Substitutions in an antibody Fv modelled against a ferredoxin-type protein

The target is a 4Fe-4S ferredoxin-type domain-containing protein from Chloroflexota.

Target sequence: MEISGQRLMSENNGVFIRVDIEESLNEDTELCKLLVESCPVDIFALGDADELTTVAENLDECTLCDICTDAAPGQVQIVKLYRE

Starting Fv, numbered sequentially along each chain: VH: QVQLQQSDAELVKPGASVKISCKASGYTSNYYLMHWVKQKPEQGLEWIGYIIVFYGITKYNEKFKGKATLTADKSSSTAYMQLNSLTSEDSAVYFCKMNSRGYWGQGTTLTVSS VL: DIVMTQSQKFMSTSLGNRVSVTCKASQNVGKALAWFQQKPGQSPKTLIYSASNRASGVPDRFTGSGSGTDFTLTINNVQSEDLAEYFCQQMSSMPYTFGGGTKLEIK

Structure prediction before any mutation:
Amino acid sequence: MEISGQRLMSENNGVFIRVDIEESLNEDTELCKLLVESCPVDIFALGDADELTTVAENLDECTLCDICTDAAPGQVQIVKLYRE
Amino acid sequence: QVQLQQSDAELVKPGASVKISCKASGYTSNYYLMHWVKQKPEQGLEWIGYIIVFYGITKYNEKFKGKATLTADKSSSTAYMQLNSLTSEDSAVYFCKMNSRGYWGQGTTLTVSS
Amino acid sequence: DIVMTQSQKFMSTSLGNRVSVTCKASQNVGKALAWFQQKPGQSPKTLIYSASNRASGVPDRFTGSGSGTDFTLTINNVQSEDLAEYFCQQMSSMPYTFGGGTKLEIK
């Protein structure tokens, strides 16, 4: 599977949410580290090249708390995959 | 090693304002989130809010809106909390905390006394 | 606001024992639960995040468990330096509320 921006689609999708990560975020390793360290349910991790990845088993633990979207405005979005 | 150094203890009169600082050292990134927490001996810990230091984006506990104002100076790696219209109920130790997993500052004791 | 209840305000134990500090949320907080240690006269220190993950430098005799509404911090092989107050905090929904604390004494 070939994806520009170094993220696999299956790594960013849970059952109830999708995490959309802007490709340019991976040029800023220190911002990626902040995202890993700030999520209260640990949905982010660094890959082998220090790129931002998601932890698949944790994705549906997301509380929609806004921390990651505040920390990386315009570069990280949490998308609900069903209507409330 | 990362250290958060807070400003010195304050003794102030009711109605005054105070600005508490929290300087990060030993941390090379401009990207951090600073939480602020109030501790009273009989009432425990209360979360005040956070600021994303790089962007100045804030979130507040509704209880502290109008009481606390969070700001930051990213060039000096310093976060600030201003407390307004002080009363004896604001007497507490105030902590800054970096990120969710990071270190806590040493605390700043605020005493509001007539 | 989500109320975090630590029903045991004081606990006493002996060196080498195992103790469990409990924390109950008034509504489901998933795994968005942290534990802090505050030794007398010191600022808090993060022990556990995301309910069960140890923060850097925390001995593995500290373990966190639970999800939803019922959470436990377990301290195995209690050491003299574990004399402290222990707090939980939920980070599921603002305001991010703390439990009332549990003071651990060592006989």
């Amino acid at each position: 599977m070939e994806i520009s921006g170094q993220r696999l689609m299956s790594e960013n999708n849970g059952v109830f949410i999708r995490v959309d990560i802007e490709e340019s975020l991976n040029e800023d390793t220190e911002l990626c580290k902040l995202l890993v360290e700030s999520c209260p349910v640990d949905i982010f991790a660094l890959g082998d090249a220090d790129e931002l990845t998601t932890v698949a088993e944790n994705l549906d633990e997301c509380t929609l708390c806004d921390i990651c979207t505040d920390a990386a405005p315009g570069q990280v979005q949490i998308v609900k995959l069903y209507r409330e | 090693q990362v250290q958060l150094q807070q400003s010195d203890a304050e003794l102030v009169k009711p109605g005054a304002s105070v600005k508490i600082s929290c300087k990060a050292s030993g941390y090379t990134s401009n990207y951090y989130l600073m939480h602020w927490v109030k501790q009273k001996p009989e009432q425990g810990l209360e979360w005040i809010g956070y600021i994303i230091v790089f962007y100045g984006i804030t979130k507040y506990n509704e209880k502290f809106k109008g009481k606390a104002t969070l700001t930051a100076d990213k060039s000096s790696s310093t976060a600030y909390m201003q407390l307004n219209s002080l009363t004896s109920e604001d007497s507490a130790v105030y902590f800054c905390k970096m990120n969710s997993r990071g270190y806590w500052g040493q605390g700043t004791t605020l005493t509001v006394s007539s | 606001d989500i109320v975090m209840t630590q029903s045991q305000k004081f606990m006493s134990t002996s060196l080498g024992n195992r103790v469990s500090v409990t924390c109950k949320a008034s509504q489901n907080v998933g795994k968005a639960l942290a534990w802090f240690q505050q030794k007398p006269g010191q600022s808090p220190k993060t022990l556990i995040y995301s309910a069960s993950n140890r923060a850097s430098g925390v001995p593995d005799r500290f373990t966190g468990s639970g999800s939803g509404t019922d959470f436990t911090l377990t301290i195995n092989n209690v050491q003299s330096e574990d004399l402290a107050e222990y707090f939980c905090q939920q980070m599921s929904s603002m305001p991010y509320t703390f439990g009332g604390g549990t003071k651990l004494e060592i006989k």

All structures and binding outcomes here are computed predictions, not measurements.

The first step combines heavy-chain Tyr50Thr and Ile52Val and scores below the starting design, which remains the incumbent. In CDR-H2, Tyr50 lies against target Ile67 and hydrogen-bonds to Asp70, whereas the short threonine makes no lasting contact. Val52 still meets target Asp70 and Ala71, so the missing tyrosine is the likelier cause.

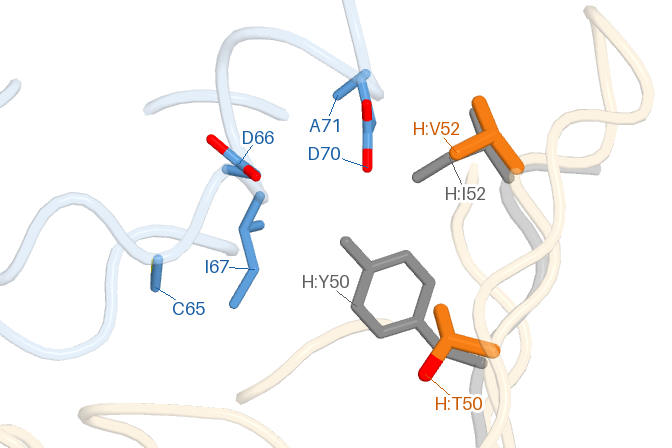
Heavy-chain Tyr50Thr and Ile52Val near target Ile67, Asp70 and Ala71, with old side chains gray, new ones orange and target residues blue. Dashes in these pictures mark polar contacts in a single prediction; only those that persist from model to model count as bonds in the text.

Light-chain Ser92Ala and Met94Arg, in CDR-L3, score above the incumbent and are carried forward. Ala92 keeps the backbone hydrogen bond to target Thr63 and adds close packing there. Met94 only grazes target Cys65, but arginine hydrogen-bonds to that residue's backbone and forms a salt bridge with Asp66. A positive charge plausibly suits this acidic surface, although either substitution may contribute.

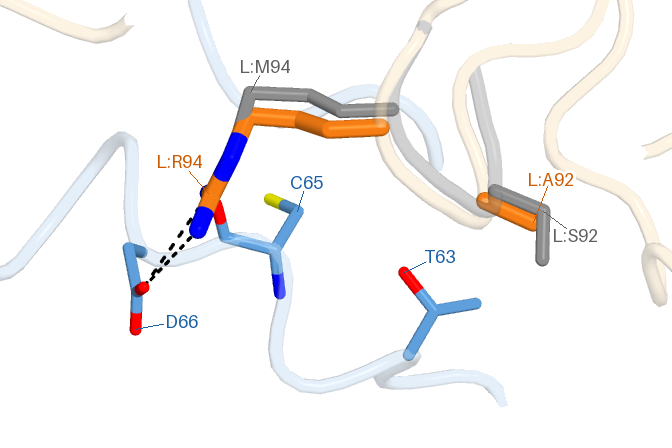
Light-chain Ser92Ala and Met94Arg beside target Thr63, Cys65 and Asp66.

Heavy-chain Arg101Lys with light-chain Tyr49Arg scores about level with the incumbent and is not kept. In CDR-H3, Arg101 hydrogen-bonds to the backbone of target Val36 and Glu37 and pairs with Asp42, while lysine only rests against Glu37. Framework Arg49 takes over the salt bridge to Asp42, which the tyrosine hardly reaches, so a loss and a gain may cancel.

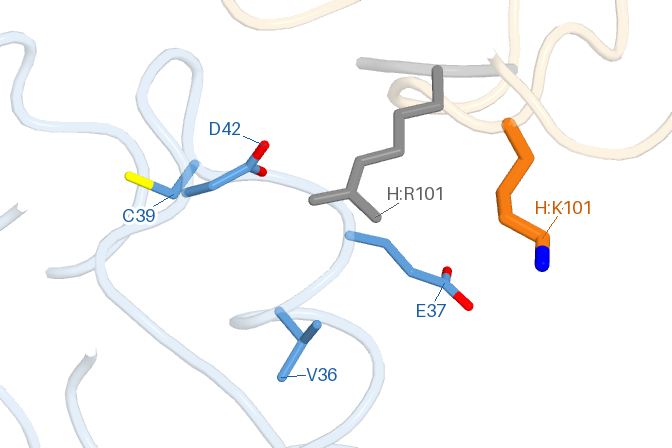
Heavy-chain Arg101Lys with target Val36, Glu37 and Asp42.

The next step, heavy-chain Thr58Pro and Ser100Thr, scores above the incumbent and replaces it. Neither residue at CDR-H2 position 58 engages the target, and Thr100 repeats serine's packing and backbone-directed hydrogen bond at target Ser38. Elsewhere, light-chain Arg94 gains a salt bridge to target Asp70, while heavy-chain Ile57 leaves Asp70 and Pro73. The more constrained residues may settle the loops, but their own contacts do not explain the gain.

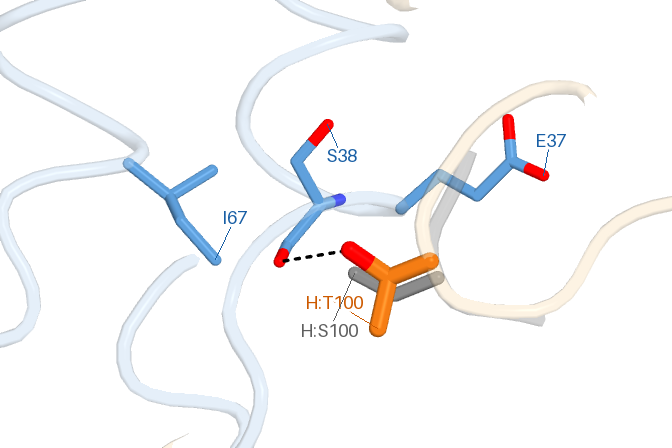
Heavy-chain Ser100Thr near target Glu37 and Ser38.

With light-chain Ala92Phe and Tyr96Phe, the design scores far below the incumbent. Phe92 keeps alanine's contacts with target Thr63. Phe96, also in CDR-L3, lacks the hydroxyl that bonds to the backbone of target Cys65, but lies against Cys65 and Ile67. Light-chain Ala32 and Ser50 lose their hold on target Pro40. Added bulk or the missing hydroxyl could be responsible, and this step cannot separate them.

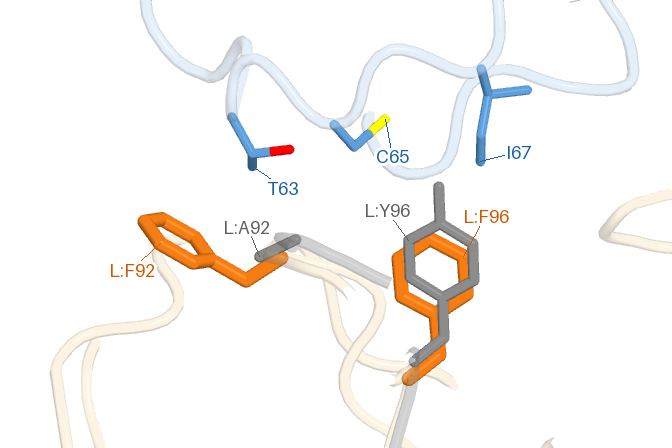
Light-chain Ala92Phe and Tyr96Phe with target Thr63, Cys65 and Ile67.

Heavy-chain Arg101Tyr, together with light-chain Asn53Tyr and Tyr96Val, scores below the incumbent. Tyr101 stays against target Glu37 but gives up arginine's backbone-directed hydrogen bonds and its salt bridge to Asp42. In CDR-L2, Tyr53 loses asparagine's hydrogen bond to the same aspartate, and the small Val96 no longer reaches target Cys65 or Ile67. Each substitution removes an interaction, so the cost may be shared.

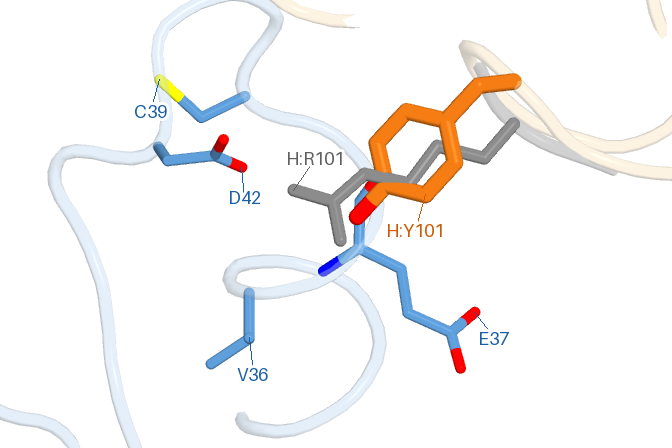
Heavy-chain Arg101Tyr beside target Val36, Glu37 and Asp42.

Pairing heavy-chain Thr100Tyr with light-chain Ala92Ile gives a design that scores far below the incumbent. Tyr100 spreads across target Ser38, Cys39 and Pro40 but loses the hydrogen bond to the Ser38 backbone. Ile92 still touches target Thr63, without the backbone hydrogen bond. Both sites appear to suit small residues that allow a close polar approach.

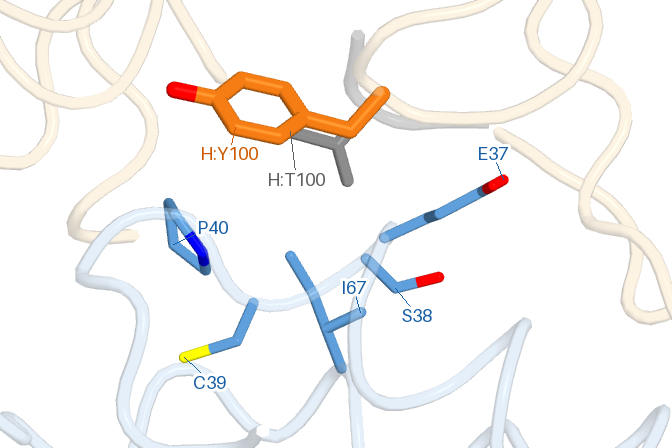
Heavy-chain Thr100Tyr against target Ser38, Cys39 and Pro40.

Heavy-chain Lys59Leu and light-chain Tyr96Asn together score far below the incumbent. In CDR-H2, leucine still lies against target Asp70 but cannot form lysine's salt bridge, leaving a nonpolar group beside a charge. Asn96 loses tyrosine's contacts with target Cys65 and Ile67, and heavy-chain Ile52 slips off Ala71. The lost charge and the lost ring are both plausible causes.

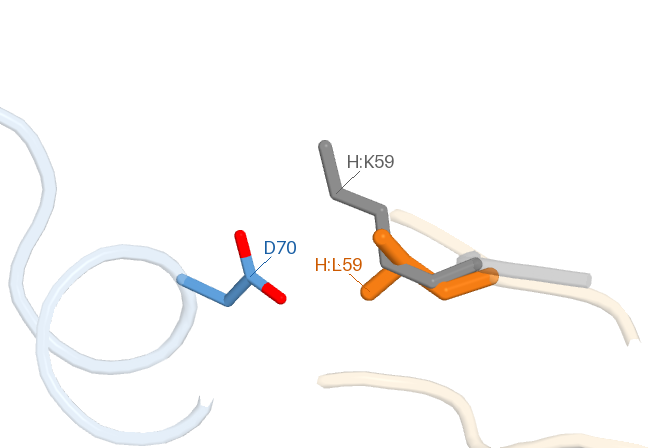
Heavy-chain Lys59Leu beside target Asp70.

A step combining heavy-chain Leu33Ile with light-chain Gly30Arg and Tyr96Phe scores above the incumbent, and all three are carried forward. In CDR-H1, Ile33 settles against target Leu34, which leucine only brushes. In CDR-L1, where glycine offers no contact, Arg30 hydrogen-bonds to the backbone of target Asp60 and lies along Glu61 and Thr63. Phe96 again trades its hydrogen bond for packing on target Cys65 and Ile67. Credit cannot be divided, but the hydroxyl seems dispensable, which points to Ala92Phe in the earlier drop.

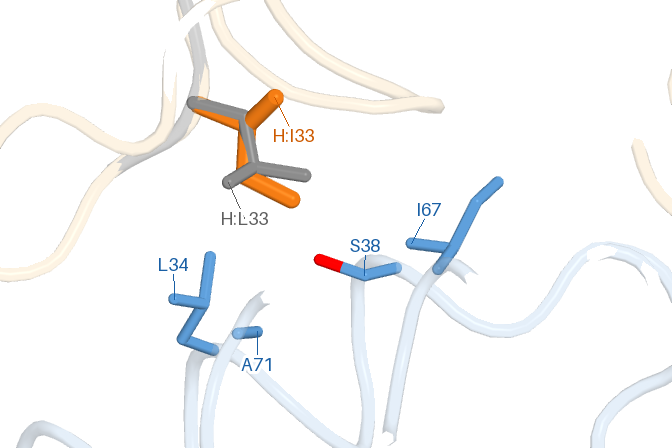
Heavy-chain Leu33Ile among target Leu34, Ser38, Ile67 and Ala71.

Heavy-chain Ser29Tyr and Tyr55Leu with light-chain Ser50Phe score on a par with the incumbent, which stays. Tyr29 in CDR-H1 loses serine's contact with target Glu30, while Leu55 in CDR-H2 preserves the packing against Pro73. In CDR-L2, Phe50 exchanges hydrogen bonds to target Asp42 and the Pro40 backbone for broad contact with Val41, Asp42, Asn58 and Glu61. The added packing may offset the polar losses.

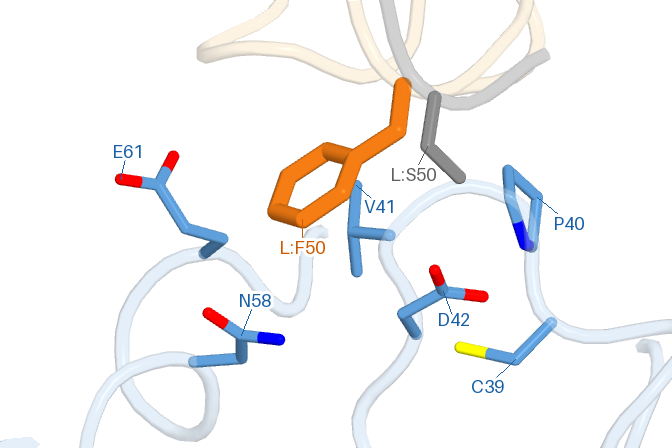
Light-chain Ser50Phe near target Pro40, Val41, Asp42, Asn58 and Glu61.

The combination of heavy-chain Tyr31Leu with light-chain Ser50Thr and Phe96Trp scores far below the incumbent. In CDR-H1, Tyr31 hydrogen-bonds to target Asp28 and covers Glu30, Leu31 and Leu34 on a helix, whereas leucine reaches only the target's leucines. Thr50 keeps the bond to the target's Pro40 backbone but not to Asp42, and Trp96 meets Ile67 but not Cys65. The lost tyrosine may matter most, though it is not isolated.

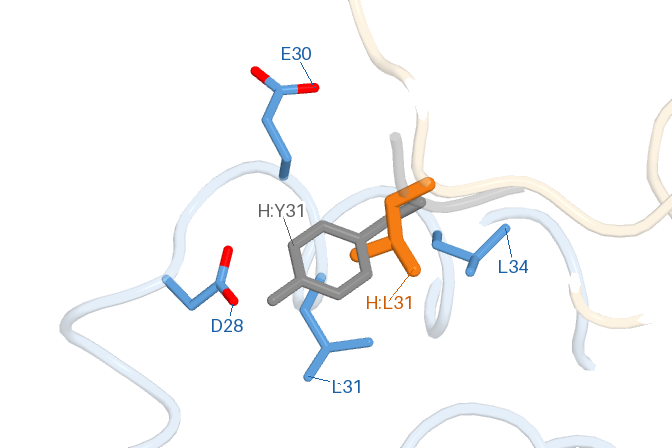
Heavy-chain Tyr31Leu with target Asp28, Glu30, Leu31 and Leu34.

Heavy-chain Tyr55Met and light-chain Ala32Ser leave the score essentially unchanged and are not adopted. Methionine rests against target Pro73 as tyrosine and leucine do, suggesting that this contact needs only a nonpolar surface. In CDR-L1, Ser32 has no more than alanine's glancing contact with target Pro40 and Val41.

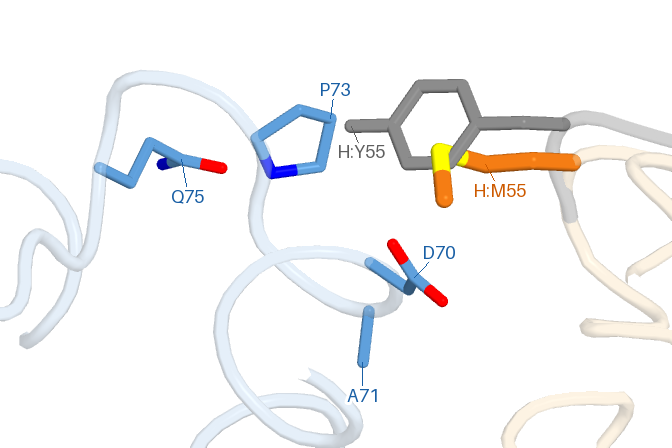
Heavy-chain Tyr55Met beside target Pro73.

Heavy-chain Val53Thr with light-chain Arg30Ser scores about the same as the incumbent, which is retained. Position 53 in CDR-H2 makes no lasting target contact with either residue. Ser30 gives up arginine's contacts with target Asp60 and Thr63 but hydrogen-bonds to the backbone and side chain of Glu61. A hydrogen-bond donor may therefore suffice here, without a charge.

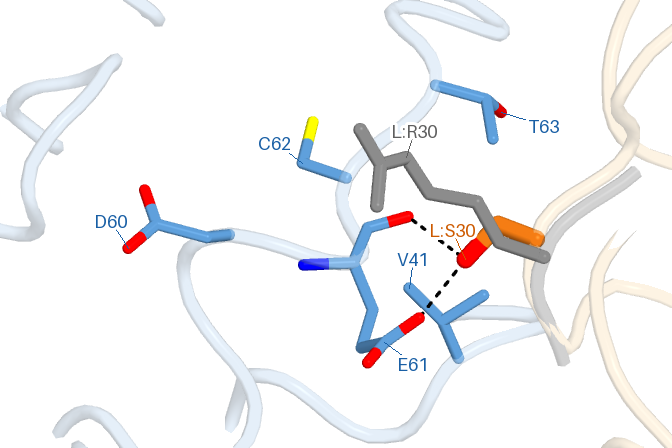
Light-chain Arg30Ser near target Asp60, Glu61 and Thr63.

With light-chain Tyr49Gln and Ser50Asn, the design scores close to the incumbent and does not displace it. Gln49 drops tyrosine's marginal contact with target Asp42. Asn50 loses the hydrogen bond to the target's Pro40 backbone, but keeps the one to Asp42 and lies against Val41. This edge of the interface appears to accept several arrangements.

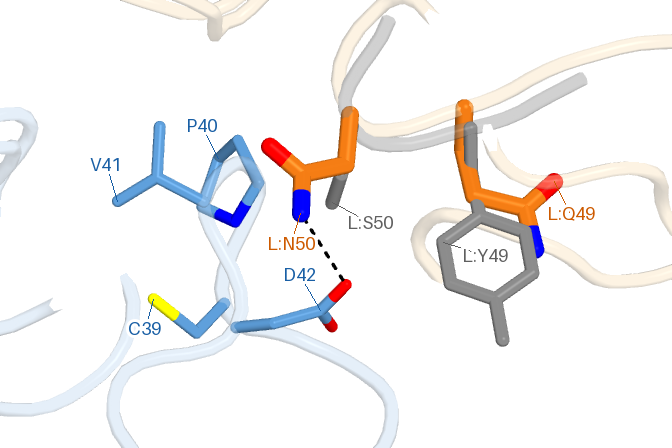
Light-chain Tyr49Gln and Ser50Asn with target Pro40, Val41 and Asp42.

The step with heavy-chain Ser29Ile and Tyr31Ser scores below the incumbent. Ile29 keeps the contact with target Glu30 and extends to Lys33, but Ser31 loses the hydrogen bond to Asp28 and only skims Glu30 and Leu34. New hydrogen bonds from heavy-chain Tyr27 and Asn30 apparently do not compensate. As with leucine, the result suggests that position 31 benefits from tyrosine's ring and hydroxyl.

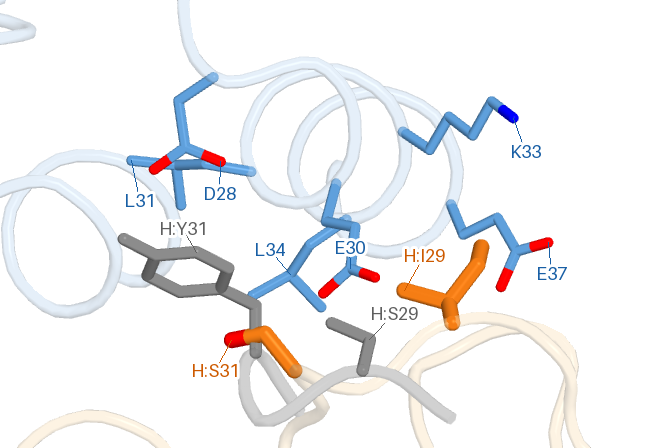
Heavy-chain Ser29Ile and Tyr31Ser along target Asp28, Glu30, Lys33 and Leu34.

Heavy-chain Tyr31Trp, Tyr50Arg and Tyr55Asp score far below the incumbent. The variant cannot be placed reliably on the target, so its contacts are unknown. It replaces the tyrosines that hydrogen-bond to target Asp28 and Asp70, and puts a negative charge at the position facing Pro73 on an already acidic protein. Any of these changes could contribute.

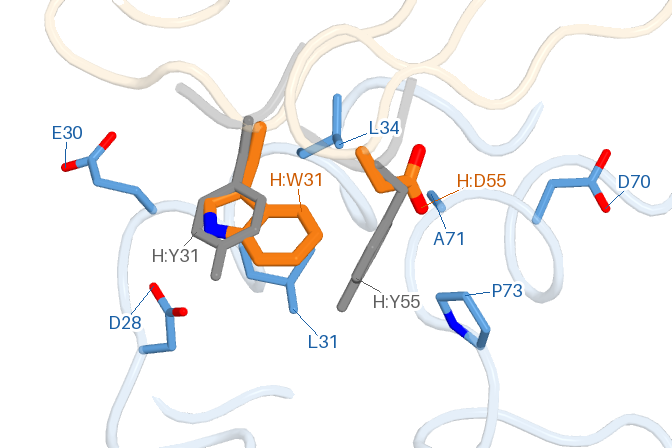
Heavy-chain Tyr31Trp and Tyr55Asp, laid onto the earlier design's pose, near target Asp28, Leu34 and Pro73.

Combining heavy-chain Tyr32Trp with light-chain Ala92Phe yields a design that scores far below the incumbent. In CDR-H1, Trp32 only grazes target Leu34, as tyrosine does. Phe92 keeps alanine's contacts with target Thr63, while light-chain Arg30 moves off Thr63 and bonds to the Cys62 backbone. These shifts hardly explain so large a drop. However, every variant with a bulky residue at light-chain position 92 fares very poorly, which suggests limited room.

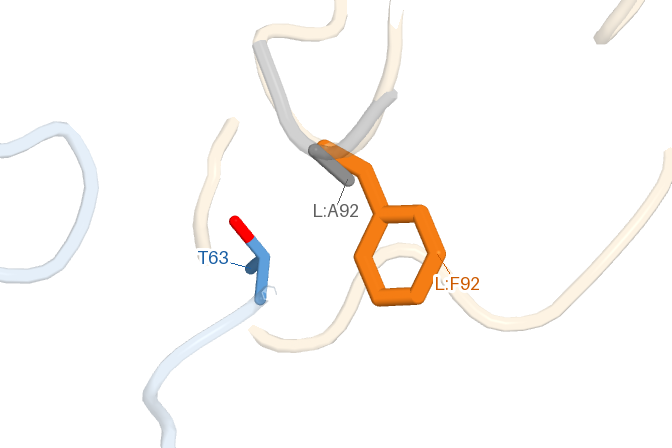
Light-chain Ala92Phe beside target Thr63.

Heavy-chain Ile52Leu and light-chain Tyr49Gln score roughly even with the incumbent and are set aside. Leu52 lies against target Asp70 and Ala71 just as isoleucine does, and Gln49 again sheds only a faint contact with Asp42. Preserving nonpolar bulk at heavy-chain position 52 appears sufficient.

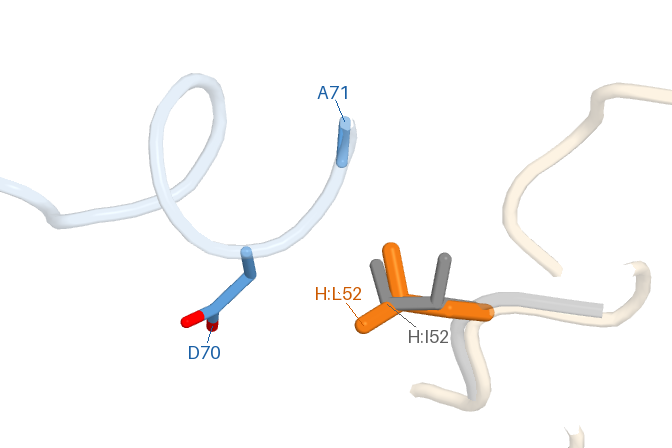
Heavy-chain Ile52Leu with target Asp70 and Ala71.

The best design overall carries heavy-chain Leu33Ile, Thr58Pro and Ser100Thr and light-chain Gly30Arg, Ser92Ala, Met94Arg and Tyr96Phe. It scores far above the starting design, and its interface is predicted with confidence.

Final sequence: VH: QVQLQQSDAELVKPGASVKISCKASGYTSNYYIMHWVKQKPEQGLEWIGYIIVFYGIPKYNEKFKGKATLTADKSSSTAYMQLNSLTSEDSAVYFCKMNTRGYWGQGTTLTVSS VL: DIVMTQSQKFMSTSLGNRVSVTCKASQNVRKALAWFQQKPGQSPKTLIYSASNRASGVPDRFTGSGSGTDFTLTINNVQSEDLAEYFCQQMASRPFTFGGGTKLEIK

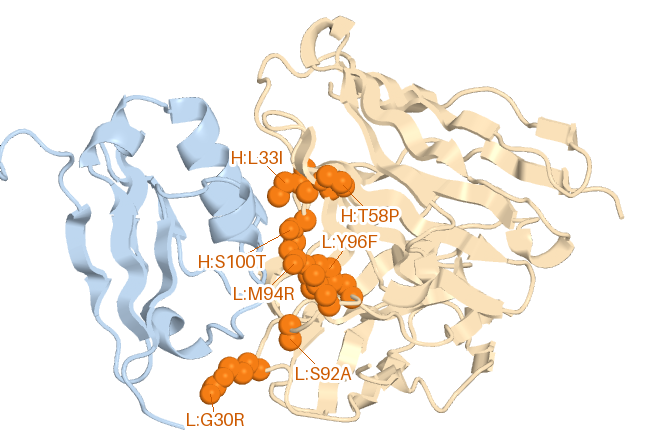
The whole final complex, with the target pale blue, the binder pale orange and the side chains that differ from the start as orange spheres.

Although no substitution is tested alone, the predictions favor positive charges and hydrogen-bond donors facing this target's acidic residues. Target Asp70 pairs with heavy-chain Lys59 and light-chain Arg94 and accepts a hydrogen bond from heavy-chain Tyr50. Target Asp42 is met by heavy-chain Arg101 and light-chain Ser50 and Asn53, while a donor at light-chain position 30 serves the Asp60–Glu61 stretch. Aromatic rings are favored over the nonpolar patches, with heavy-chain Tyr31 spanning target Asp28 to Leu34, and heavy-chain Tyr50 and light-chain Phe96 covering Ile67. Heavy-chain positions 33, 52 and 55 suit nonpolar side chains against target Leu34, Ala71 and Pro73, respectively.

The predictions also favor small residues at close approaches, namely heavy-chain Thr100 at target Ser38 and light-chain Ala92 at Thr63. They argue against adding bulk at these sites, replacing heavy-chain Tyr31 or Tyr50, moving beyond phenylalanine or tyrosine at light-chain position 96, and removing a salt bridge without supplying another.